Interviewer: The target is Escherichia coli Regulator of ribonuclease activity A: MKYDTSELCDIYQEDVNVVEPLFSNFGGRASFGGQIITVKCFEDNGLLYDLLEQNGRGRVLVVDGGGSVRRALVDAELARLAVQNEWEGLVIYGAVRQVDDLEELDIGIQAMAAIPVGAAGEGIGESDVRVNFGGVTFFSGDHLYADNTGIILSEDPLDIE

The starting minibinder is: SEEFRARMRAWKQYKQRLEKRLLKRYRALKAQGASAGEMRAYKRFVRQQYAKLRAMKQRIEAQ

Predicted starting complex, target first:
């Protein structure tokens, strides 16, 4: 699905919260959106594997990694799992790696930075919790829309067709 | 109350229908090659529609 976040902001002026411009798209899908599920984890991507193994159709994973860019939460292996399970995209308050591989995948991957060091896989963290970053509070079940201009969040789905 | 909840549901349905029409018109104006001035005027019109929506909601909430 192709979204134009500038258009949506112009029309849905009081329905959308705009995420601060901290992110770049490292994935191969420039525009993406869906109903979000949240996860909070710090330099550990074990829960991301658990969540991305589930059916991701129409869904976006929102990861509060605490803004750490010291270890990548997402690599090519994890991103391929997300594509296999039909996830629309990932929004990572943190870092990714293997970006040359990520850009070839049909998935949106908005993240703060690239770093070649990987995260632990112990599974420490919490899912379906309120997370706050980029000036916005995210709740599981909210609706996210993204393109190369930015990311917006809405409590209710926008009727875009 | 039941009446309050019914009025809020109706207001939300009206808002959603209005927003769909606003988006459709916006896209039509772009497709027709509307000038920057015409697009600015339309965005002002959209803001006015939201002001009306807020006033309607406040009236329902004030009972």
């Amino acid at each position: 699905m192709k979204y134009d976040t500038s258009e949506l902001c112009d029309i849905y002026q009081e329905d959308v919260n705009v995420v601060e411009p901290l992110f770049s798209n490292f994935g191969g899908r420039a525009s993406f959106g869906g109903q979000i599920i949240t996860v909070k984890c710090f330099e550990d991507n074990g829960l991301l594997y658990d969540l991305l193994e589930q059916n991701g159709r129409g869904r976006v994973l929102v990861v509060d990694g605490g803004g750490s860019v010291r270890r990548a939460l997402v690599d090519a292996e994890l991103a391929r799992l997300a594509v296999q399970n039909e996830w629309e995209g990932l929004v990572i308050y943190g870092a990714v790696r293997q970006v040359d591989d990520l850009e070839e995948l049909d998935i949106g991957i908005q993240a703060m930075a690239a770093i070649p060091v990987g995260a632990a896989g112990e599974g420490i963290g919490e899912s379906d919790v309120r997370v706050n970053f980029g000036g916005v509070t995210f709740f599981s079940g909210d609706h996210l829309y993204a393109d190369n201009t930015g990311i917006i969040l809405s409590e209710d789905p926008l009727d875009i067709e | 109350s039941e009446e309050f909840r019914a009025r809020m549901r109706a207001w939300k349905q009206y808002k959603q229908r209005l927003e769909k029409r606003l988006l459709k018109r916006y896209r039509a104006l772009k497709a027709q090659g509307a000038s920057a001035g015409e697009m600015r005027a339309y965005k002002r019109f959209v803001r006015q529609q939201y002001a009306k929506l807020r006033a309607m909601k406040q009236r329902i909430e004030a009972q």

Designer: Every structure and effect described here is computed, not measured.

Interviewer: What does the binder mutation p.Glu19Gln do?

Designer: Glu19, in helix 1, rests against target Tyr12, close to the negative charge of Asp15. The mutant is predicted to bind better and becomes the running best. Gln19 keeps the Tyr12 contact and hydrogen-bonds to Asp15, probably turning repulsion into attraction.

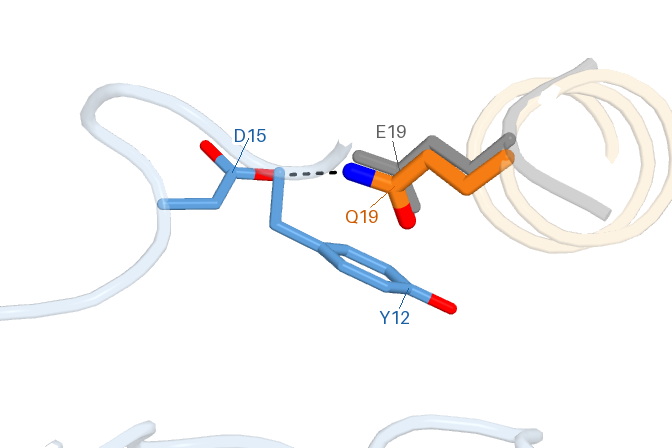
Binder p.Glu19Gln beside target Tyr12 and Asp15, with the old side chain gray, the new one orange and target residues blue. In every panel, a dashed line is a polar contact in that particular model; the description keeps to bonds found in a majority of the models.

Interviewer: What about p.Val46Thr with p.Tyr50Arg, in helix 2?

Designer: Val46 grazes target Asp10, Ile11 and Gln13, while Tyr50 lies against target Tyr12 and Gln13 and hydrogen-bonds to the Ile11 backbone. The pair brings a large predicted loss. The binder cannot be placed reliably; losing the aromatic ring may be why, but neither mutation is tested alone.

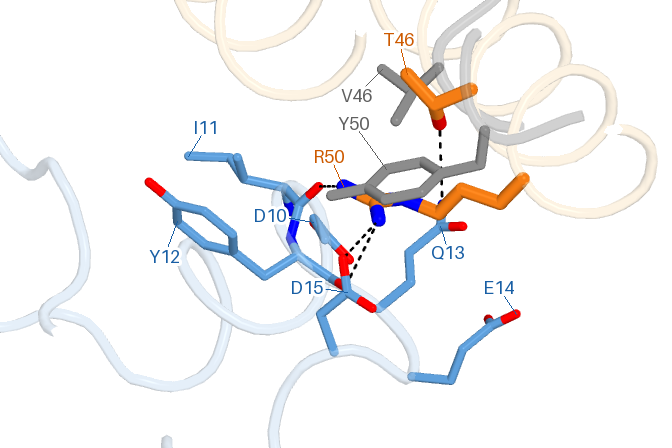
Binder p.Tyr50Arg and p.Val46Thr with target Asp10 through Asp15.

Interviewer: And p.Arg47Asn?

Designer: Arg47, in helix 2, only brushes target Gln13. Predicted affinity is essentially unchanged, so arginine stays. Asn47 hydrogen-bonds to Gln13, perhaps gaining little over bonding with water.

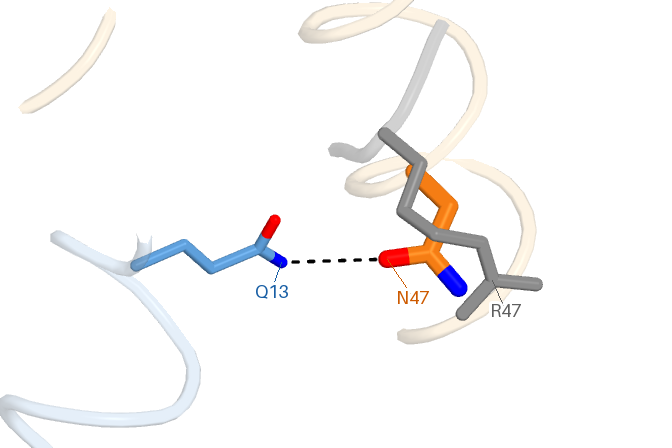
Binder p.Arg47Asn beside target Gln13.

Interviewer: How do p.Gln16Lys, p.Tyr42His and p.Lys43Ile fare together?

Designer: Gln16, in helix 1, has no consistent partner. In helix 2, Tyr42 skims target Ile11, and Lys43 forms a salt bridge with target Asp10. Predicted affinity rises, and all three are kept. Ile43 packs against Asp10, and binder Val46 settles onto target Ile11 and Gln13, while Lys16 and His42 make little contact. Closer nonpolar packing may outweigh the lost bridge, though the gain belongs to the trio.

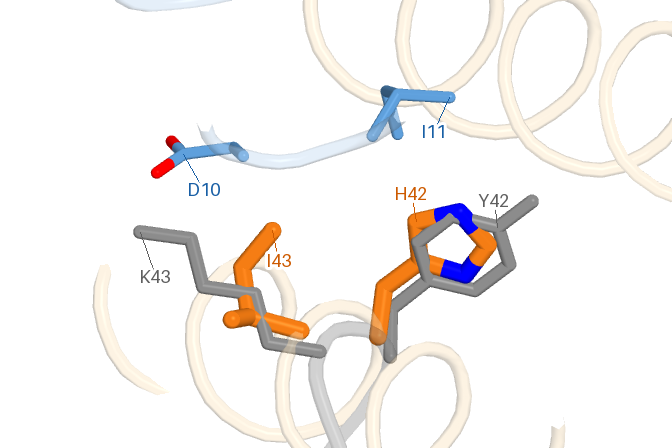
Binder p.Lys43Ile and p.Tyr42His with target Asp10 and Ile11.

Interviewer: What happens with p.Lys20Arg and p.Leu22Trp, in helix 1?

Designer: Lys20 pairs with target Asp159, and Leu22 touches target Ile11. This is a predicted gain, and both join the running best. Arg20 retains the salt bridge and also reaches target Glu161, while Trp22 lies on Ile11. Arginine's broad charged group may suit that acidic loop, and tryptophan offers more hydrophobic surface; either could be responsible.

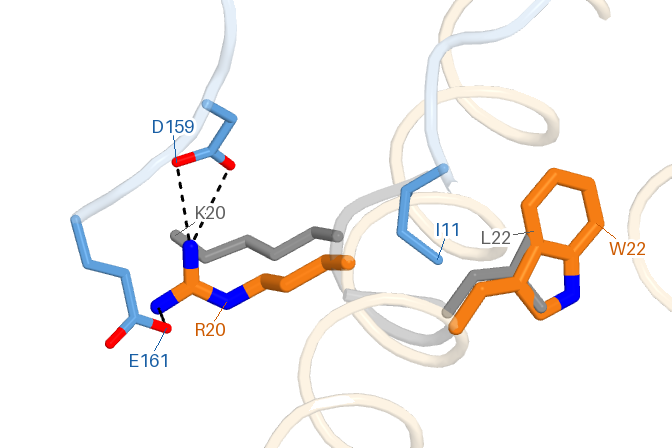
Binder p.Lys20Arg and p.Leu22Trp with target Ile11, Asp159 and Glu161.

Interviewer: And p.Trp22Tyr, p.Arg27His and p.Tyr50Arg?

Designer: Trp22 contacts target Ile11. Arg27, in helix 1, forms a salt bridge with target Glu7 and a hydrogen bond to the Ile160 backbone. Tyr50 spans target Ile11 through Glu14. The mutant is a far poorer predicted binder, with no dependable placement. Histidine is shorter than arginine and mostly uncharged, so it probably cannot hold both links, but the other mutations may matter as much.

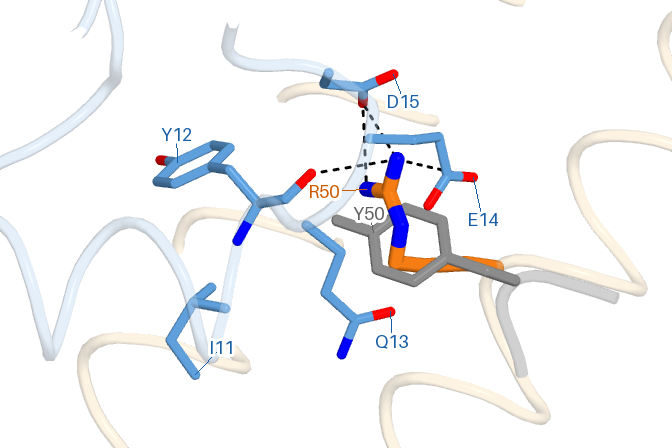
Binder p.Tyr50Arg with target Ile11 through Asp15.

Interviewer: What comes of p.Gln19Val with p.Tyr50Gln?

Designer: Gln19 touches target Tyr12 and bonds to Asp15, and Tyr50 covers target Tyr12 through Glu14. Predicted affinity falls, so neither is kept. Val19 still meets Tyr12 but loses the hydrogen bond. Gln50 preserves the bond to the target's Ile11 backbone without the ring's packing, suggesting that this bond alone is not enough.

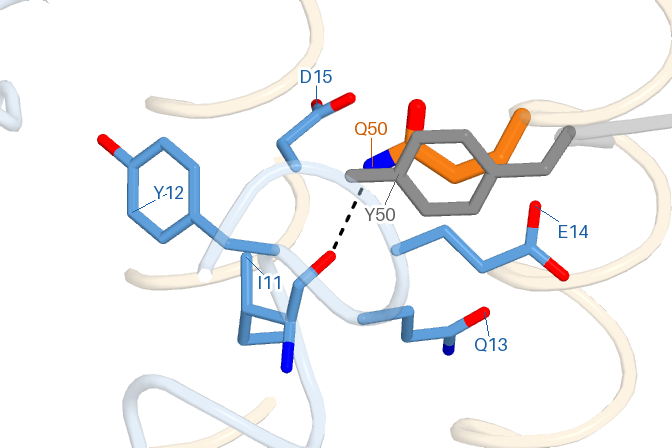
Binder p.Tyr50Gln with target Ile11 through Asp15.

Interviewer: What about p.Leu23Lys?

Designer: Leu23, in helix 1, sits against target Glu7 and Ile11. The lysine mutant is a better predicted binder and becomes the running best. Lys23 still packs against Ile11, and it adds a salt bridge to target Asp159 and a hydrogen bond to that residue's backbone. Its carbon chain plausibly stands in for leucine while its charged tip reaches the acidic loop.

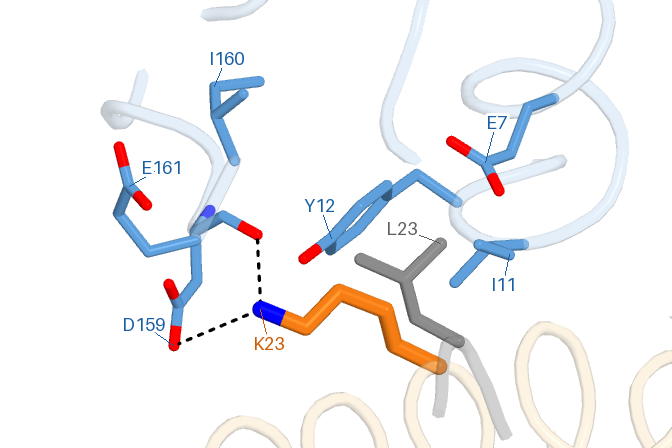
Binder p.Leu23Lys among target Glu7, Ile11, Asp159 and Ile160.

Interviewer: How about p.Phe4Tyr, p.Lys23Leu and p.Tyr50Gly?

Designer: Phe4, in helix 1, makes no lasting target contact. Lys23 links target Ile11 and Asp159, and Tyr50 now runs along target Tyr12 through Asp15. The result is a predicted loss. Leu23 packs against target Glu7, Ile11 and Ile160 without the salt bridge, and Gly50 has no steady partner. Both changes could contribute, and glycine may also loosen the helix.

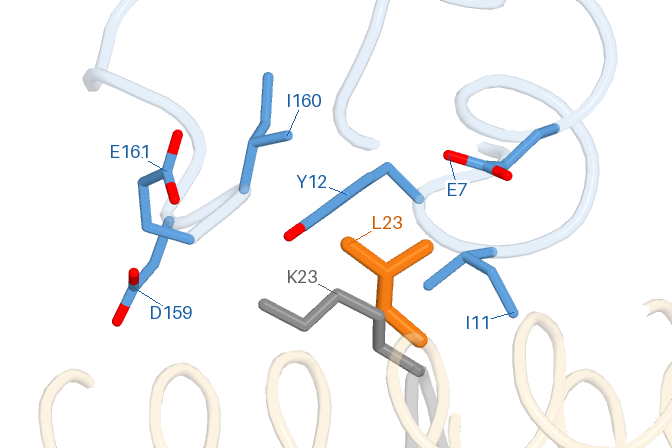
Binder p.Lys23Leu among target Glu7, Ile11, Asp159 and Ile160.

Interviewer: And p.Trp22Leu, p.Lys23Leu and p.Ile43Lys?

Designer: Trp22 now only grazes target Ile11, Lys23 holds target Ile11 and Asp159, and Ile43 touches target Asp10 while its backbone bonds to Gln13. Predicted affinity falls sharply. No trustworthy complex emerges, so contacts cannot explain it, though each mutation undoes a change from an earlier predicted gain.

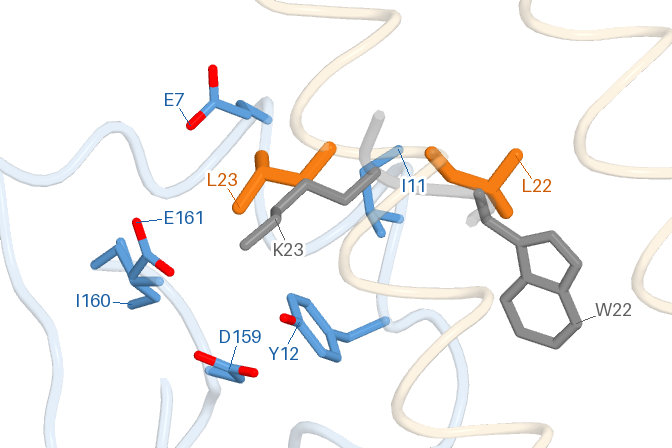
Binder p.Lys23Leu and p.Trp22Leu with target Glu7, Ile11 and Asp159.

Interviewer: What does p.Glu38Gln do?

Designer: Glu38, in helix 2, has no regular contact with the target. Predicted binding stays about level, and the mutation is not kept. Gln38 finds no partner either, so this charge is probably too distant to matter.

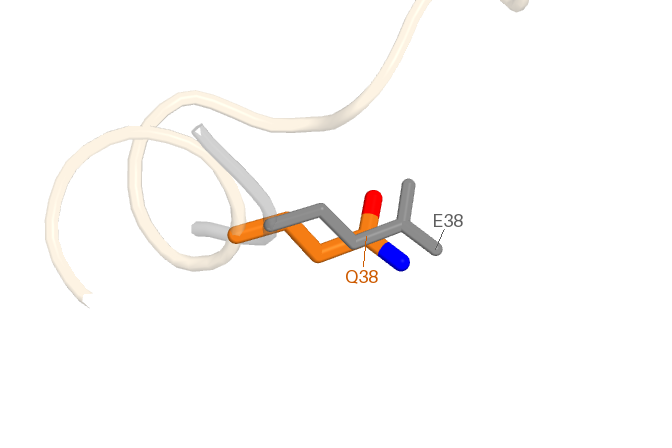
Binder p.Glu38Gln, with no target residue near enough to draw.

Interviewer: What about p.Lys23Leu with p.Ile43Lys?

Designer: Lys23 engages target Ile11 and Asp159, and Ile43 meets target Asp10 and Gln13. This mutant is predicted to bind much worse. Leu23 packs against target Glu7, Ile11 and Ile160, and Lys43 regains its bridge to Asp10, but binder Val46 loses target Gln13 and binder Tyr50 loses target Tyr12. The loss looks larger than the earlier gain from Lys23, suggesting that isoleucine suits position 43 better than lysine does.

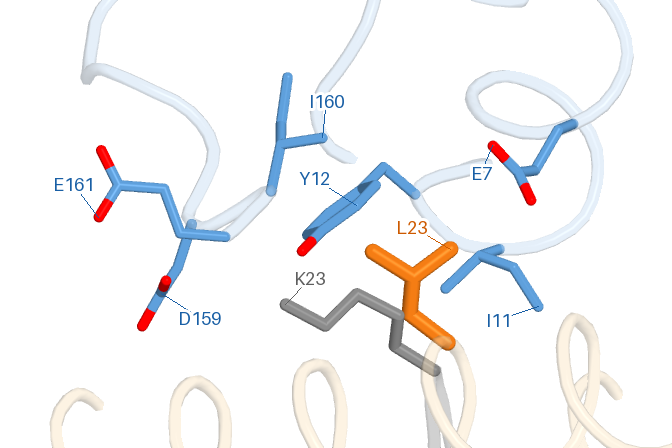
Binder p.Lys23Leu with target Glu7, Ile11, Tyr12 and Asp159.

Interviewer: And p.Lys23Leu with p.Arg54Gln?

Designer: Lys23 has those same partners, and Arg54, in helix 2, forms a salt bridge with target Glu14. Predicted affinity rises, making this the running best. Leu23 rests on target Glu7 and Ile11, while Gln54 has no stable contact. Binder Trp22 and Tyr50 regain contacts with Ile11, and binder Arg47 meets target Gln13. Only Gln54 distinguishes this mutant from the running best just before p.Leu23Lys, so it earns the credit, although the contacts do not clearly explain why.

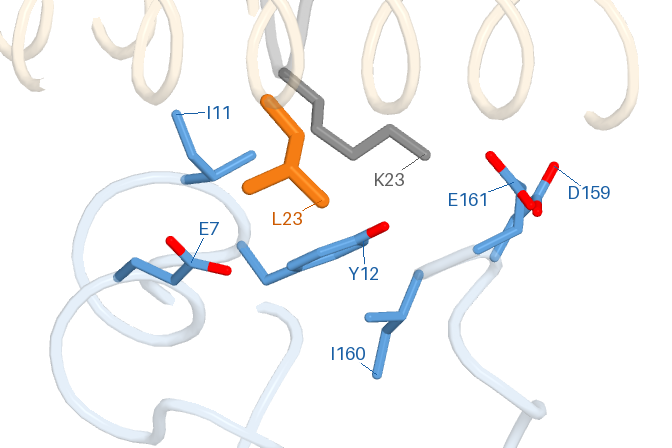
Binder p.Lys23Leu beside target Glu7, Ile11 and Asp159.

Interviewer: How do p.Arg27Ala, p.Arg47Ser and p.Tyr50Glu fare?

Designer: Arg27 holds target Glu7 and Ile160, Arg47 touches target Gln13, and Tyr50 covers target Ile11 through Gln13. There is a large predicted loss, and the binder's placement becomes uncertain. Removing two positive charges and adding a negative one probably suits this acidic surface poorly, as may losing the ring.

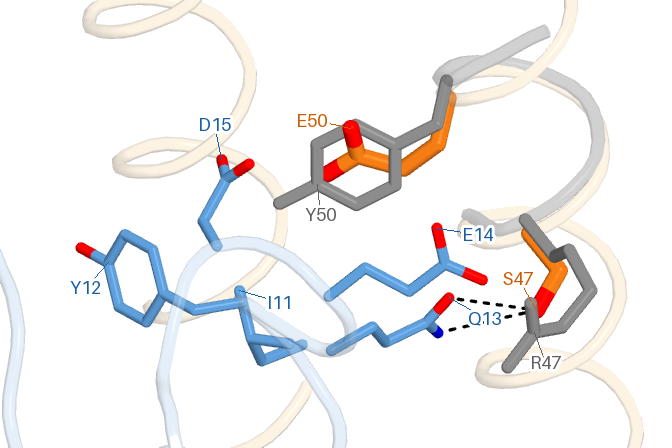
Binder p.Tyr50Glu and p.Arg47Ser with target Ile11 through Asp15.

Interviewer: Which design is best overall?

Designer: The one carrying p.Gln16Lys, p.Glu19Gln, p.Lys20Arg, p.Leu22Trp, p.Tyr42His, p.Lys43Ile and p.Arg54Gln. It is predicted to bind far better than the start, with a confidently modelled interface. Its sequence is: SEEFRARMRAWKQYKKRLQRRWLKRYRALKAQGASAGEMRAHIRFVRQQYAKLQAMKQRIEAQ

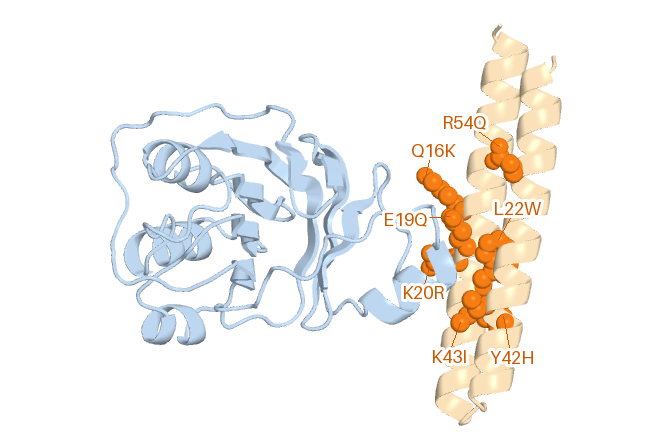
The final complex, with the target pale blue, the binder pale orange and the side chains that differ from the start as orange spheres.

Interviewer: What does this target want from a binder?

Designer: The predictions favor nonpolar packing around target Asp10 and Ile11, supplied by binder Trp22, Leu23, Tyr26 and Ile43. Lysine also serves at position 23, and does better in the one direct comparison. Around that patch, binder Lys15, Arg20 and Arg27 pair with the target's Asp15, Asp159, Glu161 and Glu7. Binder position 19 favors a neutral hydrogen-bonding side chain, and position 50 a tyrosine lying along target Tyr12 and Gln13.

They argue against an acid at position 19 and against replacing Tyr50 or Arg27, though those two only change alongside other residues. Salt bridges are not automatically helpful either: the best predicted binder gives them up at positions 43 and 54.